The binder covers a patch of the target built mostly from loops, with short stretches of helix and strand at its margins. One part is rich in tyrosine and offers broad, partly greasy surfaces; another is lined with acidic side chains that invite positively charged partners. The target is the SiaC family regulatory phosphoprotein domain-containing protein from Salinivirgaceae, and the binder is a small helical protein.

The structures and binding effects described here are all computed, and none were measured. Whether any of these designs binds in reality is unknown.

Target sequence: MIFNEGDHHKPSIKFDKETGTLSVTGSSYPENAEKVYYPVLDWLSEFDFGQTPKMILHISLKYYNTATSKKLFEIIKKYNQAWKNGQKTEIRWEYMSDDEDMFESGRYYSELVEVPFHFIEIPD

Starting binder sequence: SDDPNDTPEQKEIKRLIRMNFRLYYETEGILEKVTNERRQLRREARKNDTEELQKKIADKLKQEAVLKFILKVVDAIIMALREELAQ

Backbone model:
């Protein structure tokens, strides 16, 4: 399922049913963040997190702005609520090995929630 | 988005928002280029590190820091303009 195809300024947002993985990939500094993220947030509002053995949120962003950071937290909170309800969820936070800012951004989110974060370092 | 019912003030604020998004996109493009150049220098330094390569890497890191700061400032300007538009 494709929620956004992505371009220079907007992320690719896709769900792979086979792996149970929602992926947000690329860069995200859209002029209208609500328009980009509403479809996936609306879909998640009625999503059954228990339908597969594990539901994964995979974040792999090179850059994102403040409006995006708020939308990412909305998504992360849905995965966290499912975790607190006993569902198997996790966040995979991908970052380039030389991108301390991106690593610290993920660490910041991980300290605000109970859902487990797995940090994936990508060599440059 | 343009609305035919926008006041002259609202039209001007929307123009400024678009201008700042263009600046943001251009600055981010420069940052990506500089970052890629620095990564290439680091890969070369892994093969044969020199003081010259380390100096070039440090210069790129300084450029990246300045560009990241500019992006934060432009993002803050866009947020302030949107807040003004909502009033």
């Amino acid at each position: 399922m494709i929620f956004n195809e992505g371009d220079h300024h907007k992320p690719s947002i896709k769900f792979d049913k086979e792996t149970g993985t929602l992926s947000v990939t690329g860069s995200s500094y859209p002029e209208n963040a609500e328009k980009v993220y509403y479809p996936v947030l609306d879909w998640l509002s009625e999503f059954d997190f228990g339908q597969t053995p594990k539901m994964i949120l995979h974040i792999s962003l090179k850059y994102y702005n403040t409006a995006t950071s708020k939308k990412l937290f909305e998504i992360i909170k849905k995965y966290n609520q499912a975790w607190k309800n006993g569902q198997k969820t996790e966040i995979r936070w991908e970052y380039m090995s030389d991108d301390e800012d991106m690593f610290e951004s993920g660490r910041y989110y991980s300290e605000l929630v109970e859902v487990p974060f797995h940090f994936i370092e990508i060599p440059d | 988005s343009d609305d035919p019912n926008d006041t002259p003030e609202q039209k001007e604020i929307k123009r400024l928002i678009r201008m700042n998004f263009r600046l943001y996109y251009e600055t981010e493009g420069i940052l990506e280029k500089v970052t890629n150049e620095r990564r290439q220098l680091r890969r070369e330094a892994r093969k044969n590190d020199t003081e010259e390569l380390q100096k070039k890497i440090a210069d790129k890191l300084k450029q990246e820091a300045v560009l990241k700061f500019i992006l934060k400032v432009v993002d803050a300007i866009i947020m302030a303009l949107r807040e003004e538009l909502a009033q």

In the starting model, the binder's first helix did most of the work. F21 packed on the target's P30 and E31, Y24 on Y29, and Y25 on H9 and Y29. E28 hydrogen-bonded to Y29 and packed against it, while E32 paired with K62. Further along, R38, R39 and R42 formed salt bridges with D98, R39 also packed on M96, and R46 paired with D124. From the second helix, K68 met D101, D75 hydrogen-bonded to T66, M79 packed on T66, and R82 hydrogen-bonded to the backbone of E31.

Each mutant below was compared with the running best, at first the starting design. An edit was carried forward only if it was predicted to improve binding.

### F21M

Predicted affinity class for F21M: compromised. The running best kept F21, whose ring packed on the target's P30 and E31. The model gave no dependable placement for M21, so its new contacts cannot be described. Losing the flat aromatic face beside P30 is a likely reason for the decline.

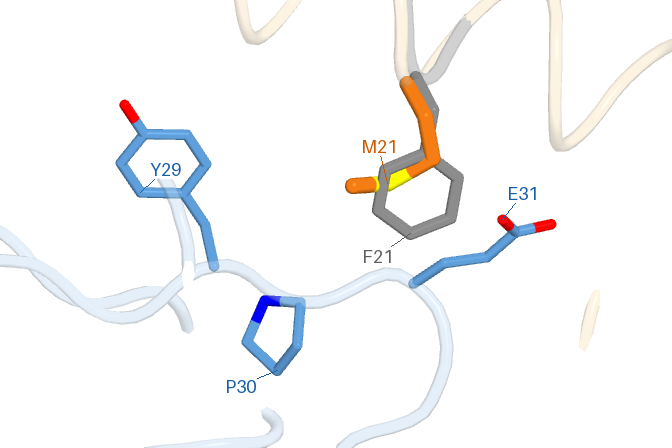
Close-up of F21M, with the old side chain gray, the new one orange and the target's Y29, P30 and E31 blue. The close-ups each come from a single predicted structure, whose polar contacts are dashed; the text goes by what most predictions agree on, which may be fewer bonds.

### Y25F

Under Y25F, predicted binding to the target was far worse, and Y25 stayed. In the running best, this first-helix tyrosine packed on the target's H9 and Y29. Phenylalanine keeps the ring and removes only the hydroxyl, which suggests that the polar group matters here. The modelled position of F25 was too uncertain to show how.

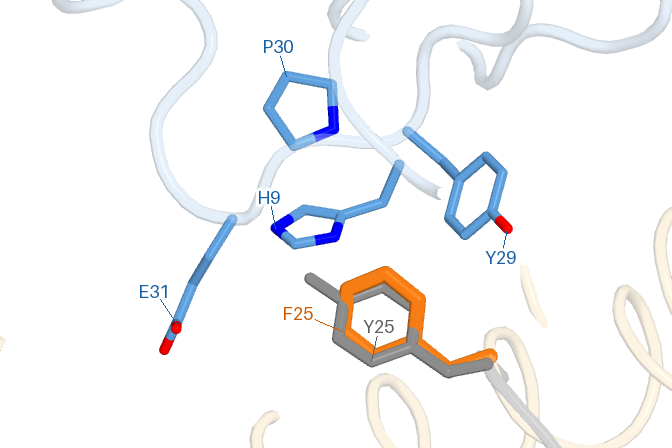
Close-up of Y25F, showing the old and new side chains with the target's H9, Y29, P30 and E31.

### R42Y

The modelled complex suggested that R42Y, versus the running best, loosened binding to the target. The edit was dropped. R42 had formed a salt bridge with the target's D98, and tyrosine carries no positive charge to replace it. That loss probably contributed, although Y42 had no reliable predicted contacts of its own.

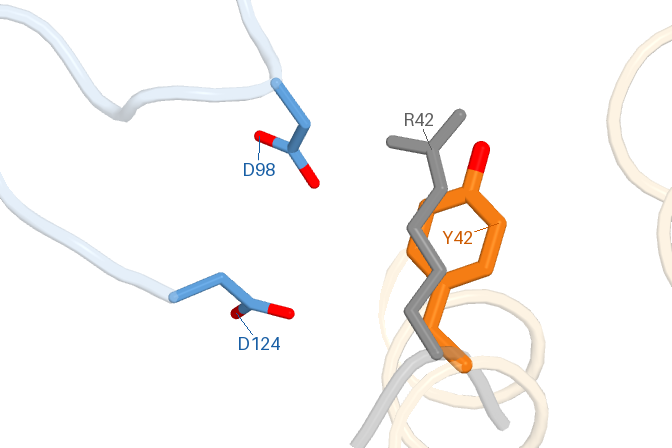
Close-up of R42Y, showing the old and new side chains near the target's D98 and D124.

### Y25M

Engineered into the running best, Y25M was predicted to loosen binding to the target by a large margin. Y25 therefore remained, packed on H9 and Y29. Methionine can fill greasy space, but it has neither the ring nor the hydroxyl of tyrosine, and losing both plausibly hurt. Where M25 would settle was unclear in the model.

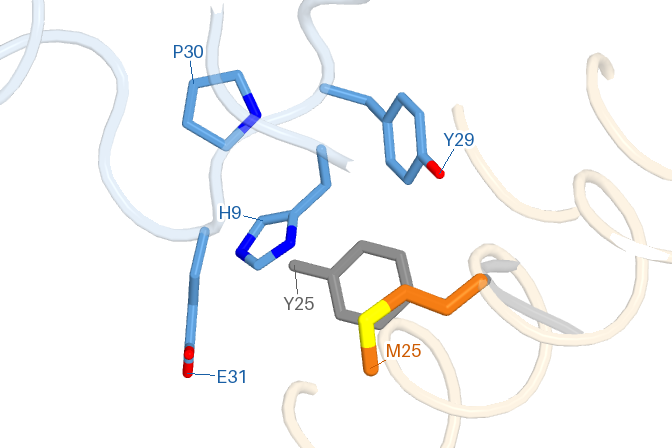
Close-up of Y25M, showing the old and new side chains with the target's H9, Y29, P30 and E31.

### Y25L

With Y25L, the binder was predicted to hold the target much less firmly, and the running best was unchanged. The tyrosine's packing on the target's H9 and Y29 was again what stood to be lost. Leucine is smaller and wholly nonpolar, so it probably cannot stand in for a polar aromatic residue. Its own contacts could not be assigned with confidence.

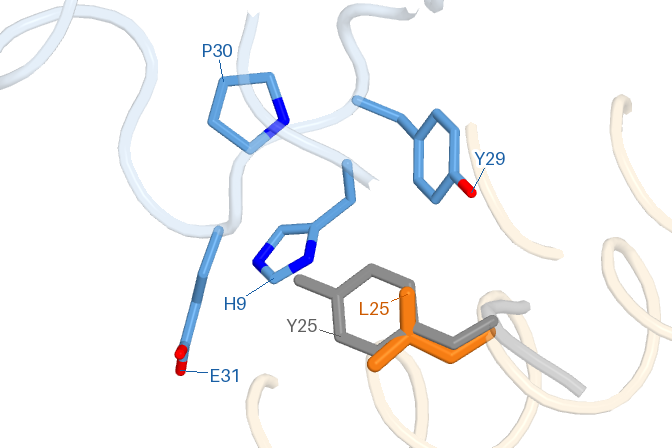
Close-up of Y25L, showing the old and new side chains with the target's H9, Y29, P30 and E31.

### R38L

Predicted affinity class for R38L: severely compromised. R38 was retained, along with its salt bridge to D98 in an acidic part of the target. Leucine offers no charge to an aspartate, which is the likeliest reason for the drop. The model did not settle on a trustworthy arrangement for L38.

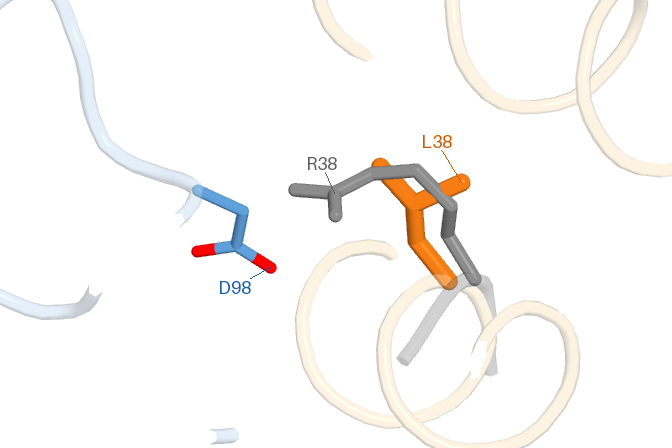
Close-up of R38L, with the new side chain laid onto the earlier design's pose beside the target's D98.

### D75T

Under D75T, predicted binding to the target was far worse, so D75 stayed in the running best. This second-helix aspartate had hydrogen-bonded to the target's T66. Threonine is also polar, but it lacks aspartate's negative charge, and the site may depend on that stronger hydrogen-bonding partner. No firm contact could be read for T75.

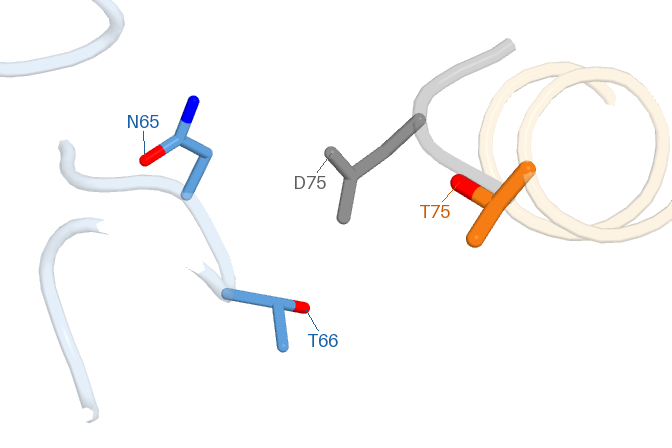
Close-up of D75T, showing the old and new side chains with the target's N65 and T66.

### K68L

The modelled complex suggested that K68L, versus the running best, loosened binding to the target. It was not carried forward. K68, on the second helix, had paired with the target's D101. Leucine cannot form a salt bridge, and this probably explains at least part of the loss, though the placement of L68 was itself doubtful.

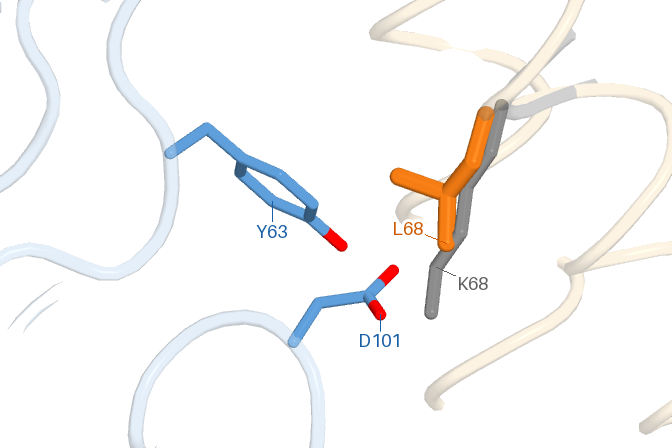
Close-up of K68L, showing the old and new side chains with the target's Y63 and D101.

### R38E

Engineered into the running best, R38E was predicted to loosen binding to the target by a large margin, and R38 was kept. The edit reverses the charge facing D98, replacing attraction with likely repulsion between two acidic groups. The model left the position of E38 unresolved, so that repulsion is inferred rather than seen.

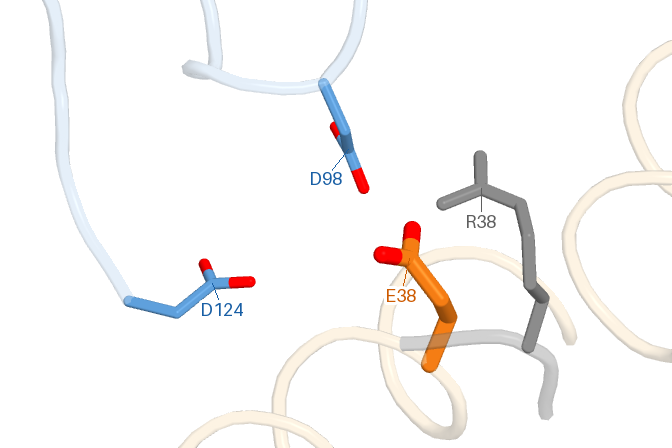
Close-up of R38E, showing the old and new side chains near the target's D98 and D124.

### R39Y

With R39Y, the binder was predicted to hold the target less firmly, and the running best stayed as it was. R39 had done two jobs, packing on the target's M96 and forming a salt bridge with D98. Tyrosine might offer a surface to M96 but cannot supply the positive charge, a plausible cause of the decline. Its actual contacts remained uncertain.

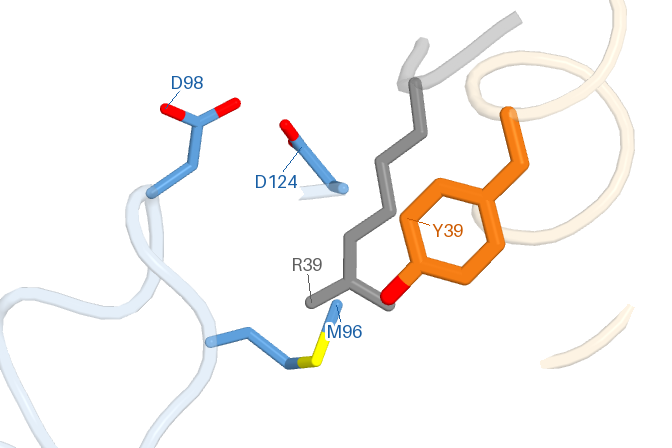
Close-up of R39Y, showing the old and new side chains with the target's M96, D98 and D124.

### Y24M

Predicted affinity class for Y24M: greatly improved. The edit was carried forward, making M24 part of the running best. Y24 had packed on the target's Y29 alone, whereas M24 packed on both Y29 and N65. A flexible, unbranched side chain may simply fit between these two neighbours better than a rigid ring.

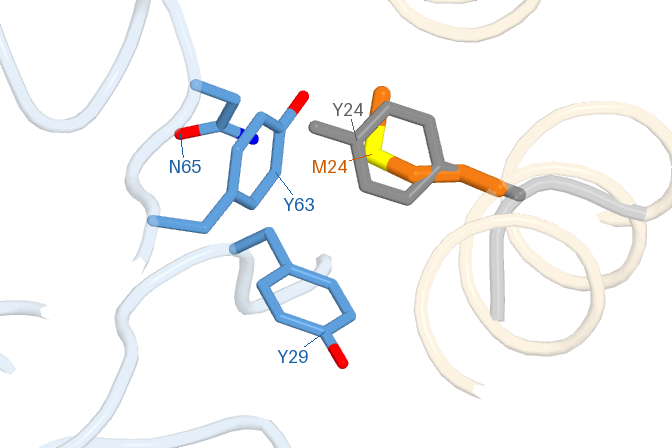
Close-up of Y24M, showing the old and new side chains with the target's Y29, Y63 and N65.

### R18K

Under R18K, predicted binding to the target was essentially unaffected, and the running best kept R18. Both side chains only grazed the target's E31. They also carry the same positive charge, so a near-neutral result is what their chemistry would lead one to expect.

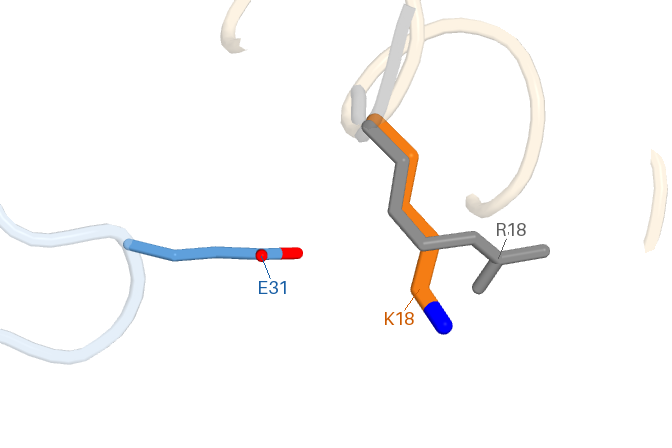
Close-up of R18K, showing the old and new side chains near the target's E31.

### R42Q

The modelled complex suggested that R42Q, versus the running best, loosened binding to the target. R42 was kept. In this background the arginine made only marginal contact with D98, and Q42 made an equally slight one with D124. Glutamine is polar but uncharged, so the loss of positive charge in acidic surroundings is a reasonable explanation, as it was for R42Y.

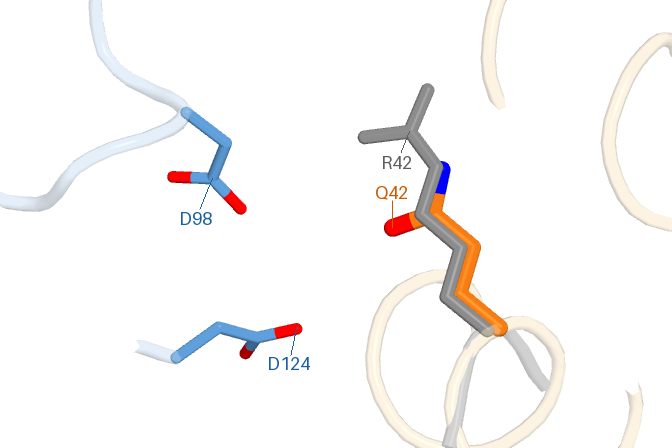
Close-up of R42Q, showing the old and new side chains near the target's D98 and D124.

### R38Y

Engineered into the running best, R38Y was predicted to loosen binding to the target, and the edit was set aside. The salt bridge from R38 to D98 gave way to a glancing touch from Y38. Nearby, the binder's R42 gained salt bridges with D98 and D124, but these apparently did not make up for the charge lost at position 38.

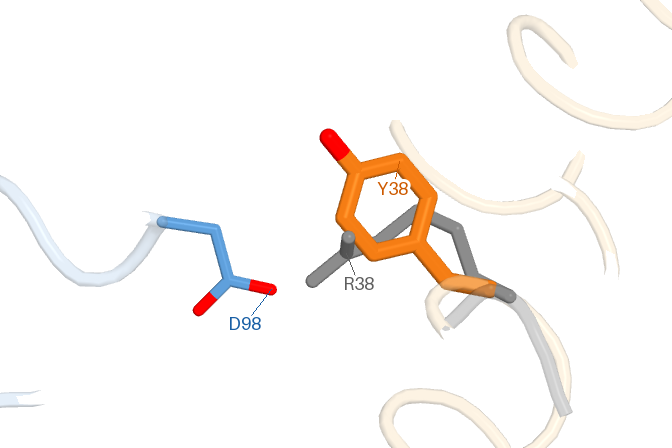
Close-up of R38Y, showing the old and new side chains with the target's D98.

### Y25F with M24 in place

With Y25F, now tried beside M24, the binder was predicted to hold the target less firmly, so Y25 stayed. Here the contacts were clearer. Both residues packed on the target's H9 and Y29, but only tyrosine also hydrogen-bonded to the backbone of E31. Losing that bond is the likely cost of removing the hydroxyl.

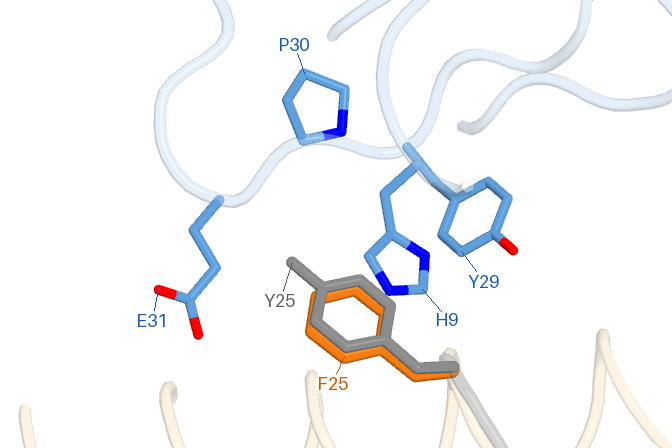
Close-up of Y25F in the M24 background, showing both side chains with the target's H9, Y29, P30 and E31.

### R82E

Predicted affinity class for R82E: improved. E82 joined the running best. The contacts do not explain this gain. R82 had hydrogen-bonded to the backbone of the target's E31, while E82 scarcely met that residue, and the binder's R46 lost its salt bridge with D124. Placing one acidic side chain near another would not normally be expected to help.

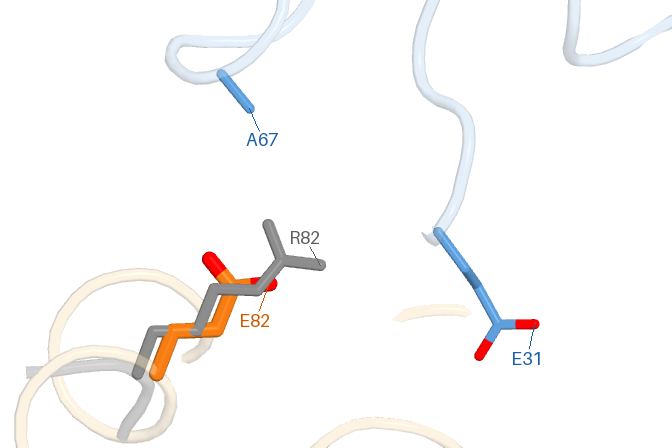
Close-up of R82E, showing the old and new side chains with the target's E31 and A67.

### E28Y

Under E28Y, predicted binding to the target was better, and Y28 was carried forward. E28 had packed on the target's Y29 and Y63 and hydrogen-bonded to Y29. Y28 kept the packing but not that bond. Elsewhere, the binder's Y25 gained a hydrogen bond to the backbone of E31, and L31 and E32 gained packing on Y63. R43 lost a hydrogen bond to the backbone of D124, and L71 lost its packing on Y63. An aromatic side chain probably suits this tyrosine-rich surface better than a charged one.

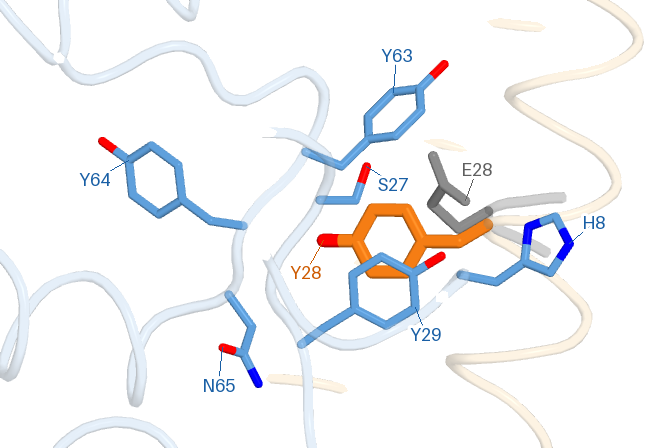
Close-up of E28Y, showing the old and new side chains with the target's H8, S27, Y29, Y63, Y64 and N65.

### F21W

The modelled complex suggested that F21W, versus the running best, did not appreciably change binding to the target. F21 was retained. W21 kept the packing on P30 and E31 and added Y29, while M24 lost N65 and L31 lost Y63. Y25 exchanged its hydrogen bond to the backbone of E31 for one to E31's side chain, along with packing there, and Y28 gained a hydrogen bond to S27. The larger ring's extra contact may have been offset by losses nearby.

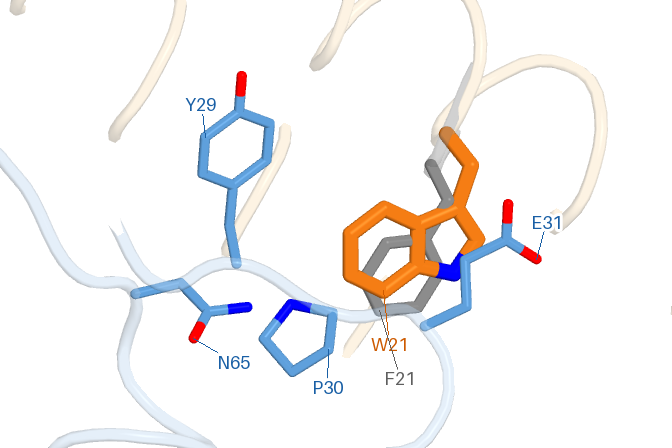
Close-up of F21W, showing the old and new side chains with the target's Y29, P30, E31 and N65.

### R46E

Engineered into the running best, R46E was predicted to preserve binding to the target, with little change either way; R46 stayed. The arginine's hydrogen bond to the backbone of D124 disappeared, and E46 found no lasting partner. The binder's R42 gained a salt bridge with D124, which may have compensated. Around it, Y28 gained a hydrogen bond to S27, and packing on Y63 passed from L31 and E32 to L71.

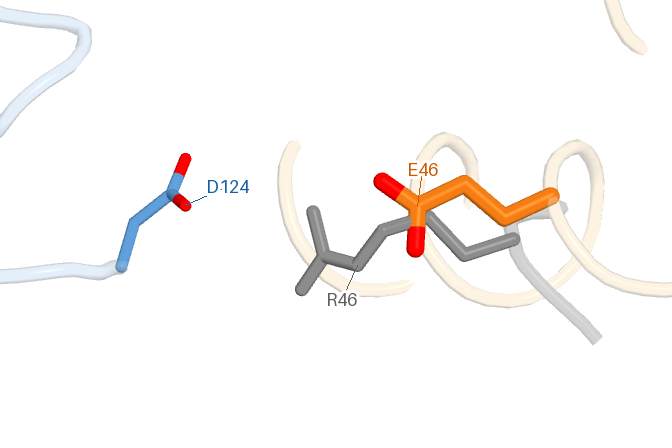
Close-up of R46E, showing the old and new side chains near the target's D124.

### The best design and what the target favors

The best design combined Y24M, R82E and E28Y, and its predicted binding was far better than that of the starting design.

Final binder sequence: SDDPNDTPEQKEIKRLIRMNFRLMYETYGILEKVTNERRQLRREARKNDTEELQKKIADKLKQEAVLKFILKVVDAIIMALEEELAQ

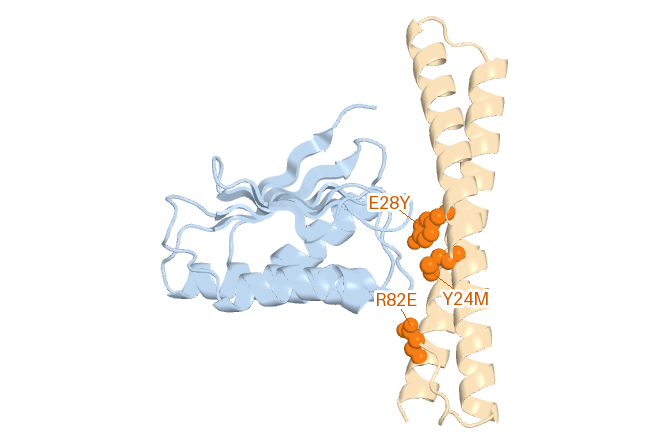
The whole final complex, with the target pale blue, the binder pale orange and the side chains that differ from the start, M24, Y28 and E82, as orange spheres.

The predictions favor a binder that treats this surface as two zones. Against the tyrosine-rich loops, position 21 wants an aromatic side chain: phenylalanine and tryptophan were nearly equivalent, while methionine was worse. Position 24 favors methionine, which reaches both Y29 and N65. Position 25 should remain tyrosine, because removing its hydroxyl, with or without its ring, was unfavorable each time. At position 28, tyrosine was preferred to glutamate beside Y29 and Y63.

Against the acidic zone, positive charge matters most at positions 38, 39 and 42, near D98, and at position 68, opposite D101. Neutral replacements at these sites should be avoided, as should glutamate at position 38. Not every arginine is equally important, however: glutamate was tolerated at position 46, and lysine could replace arginine at position 18.

Position 75 calls for aspartate to engage T66, since threonine was a poor substitute. Glutamate is favored at position 82, but its contacts offer no clear reason, so that preference is better treated as specific to this design than as a general rule.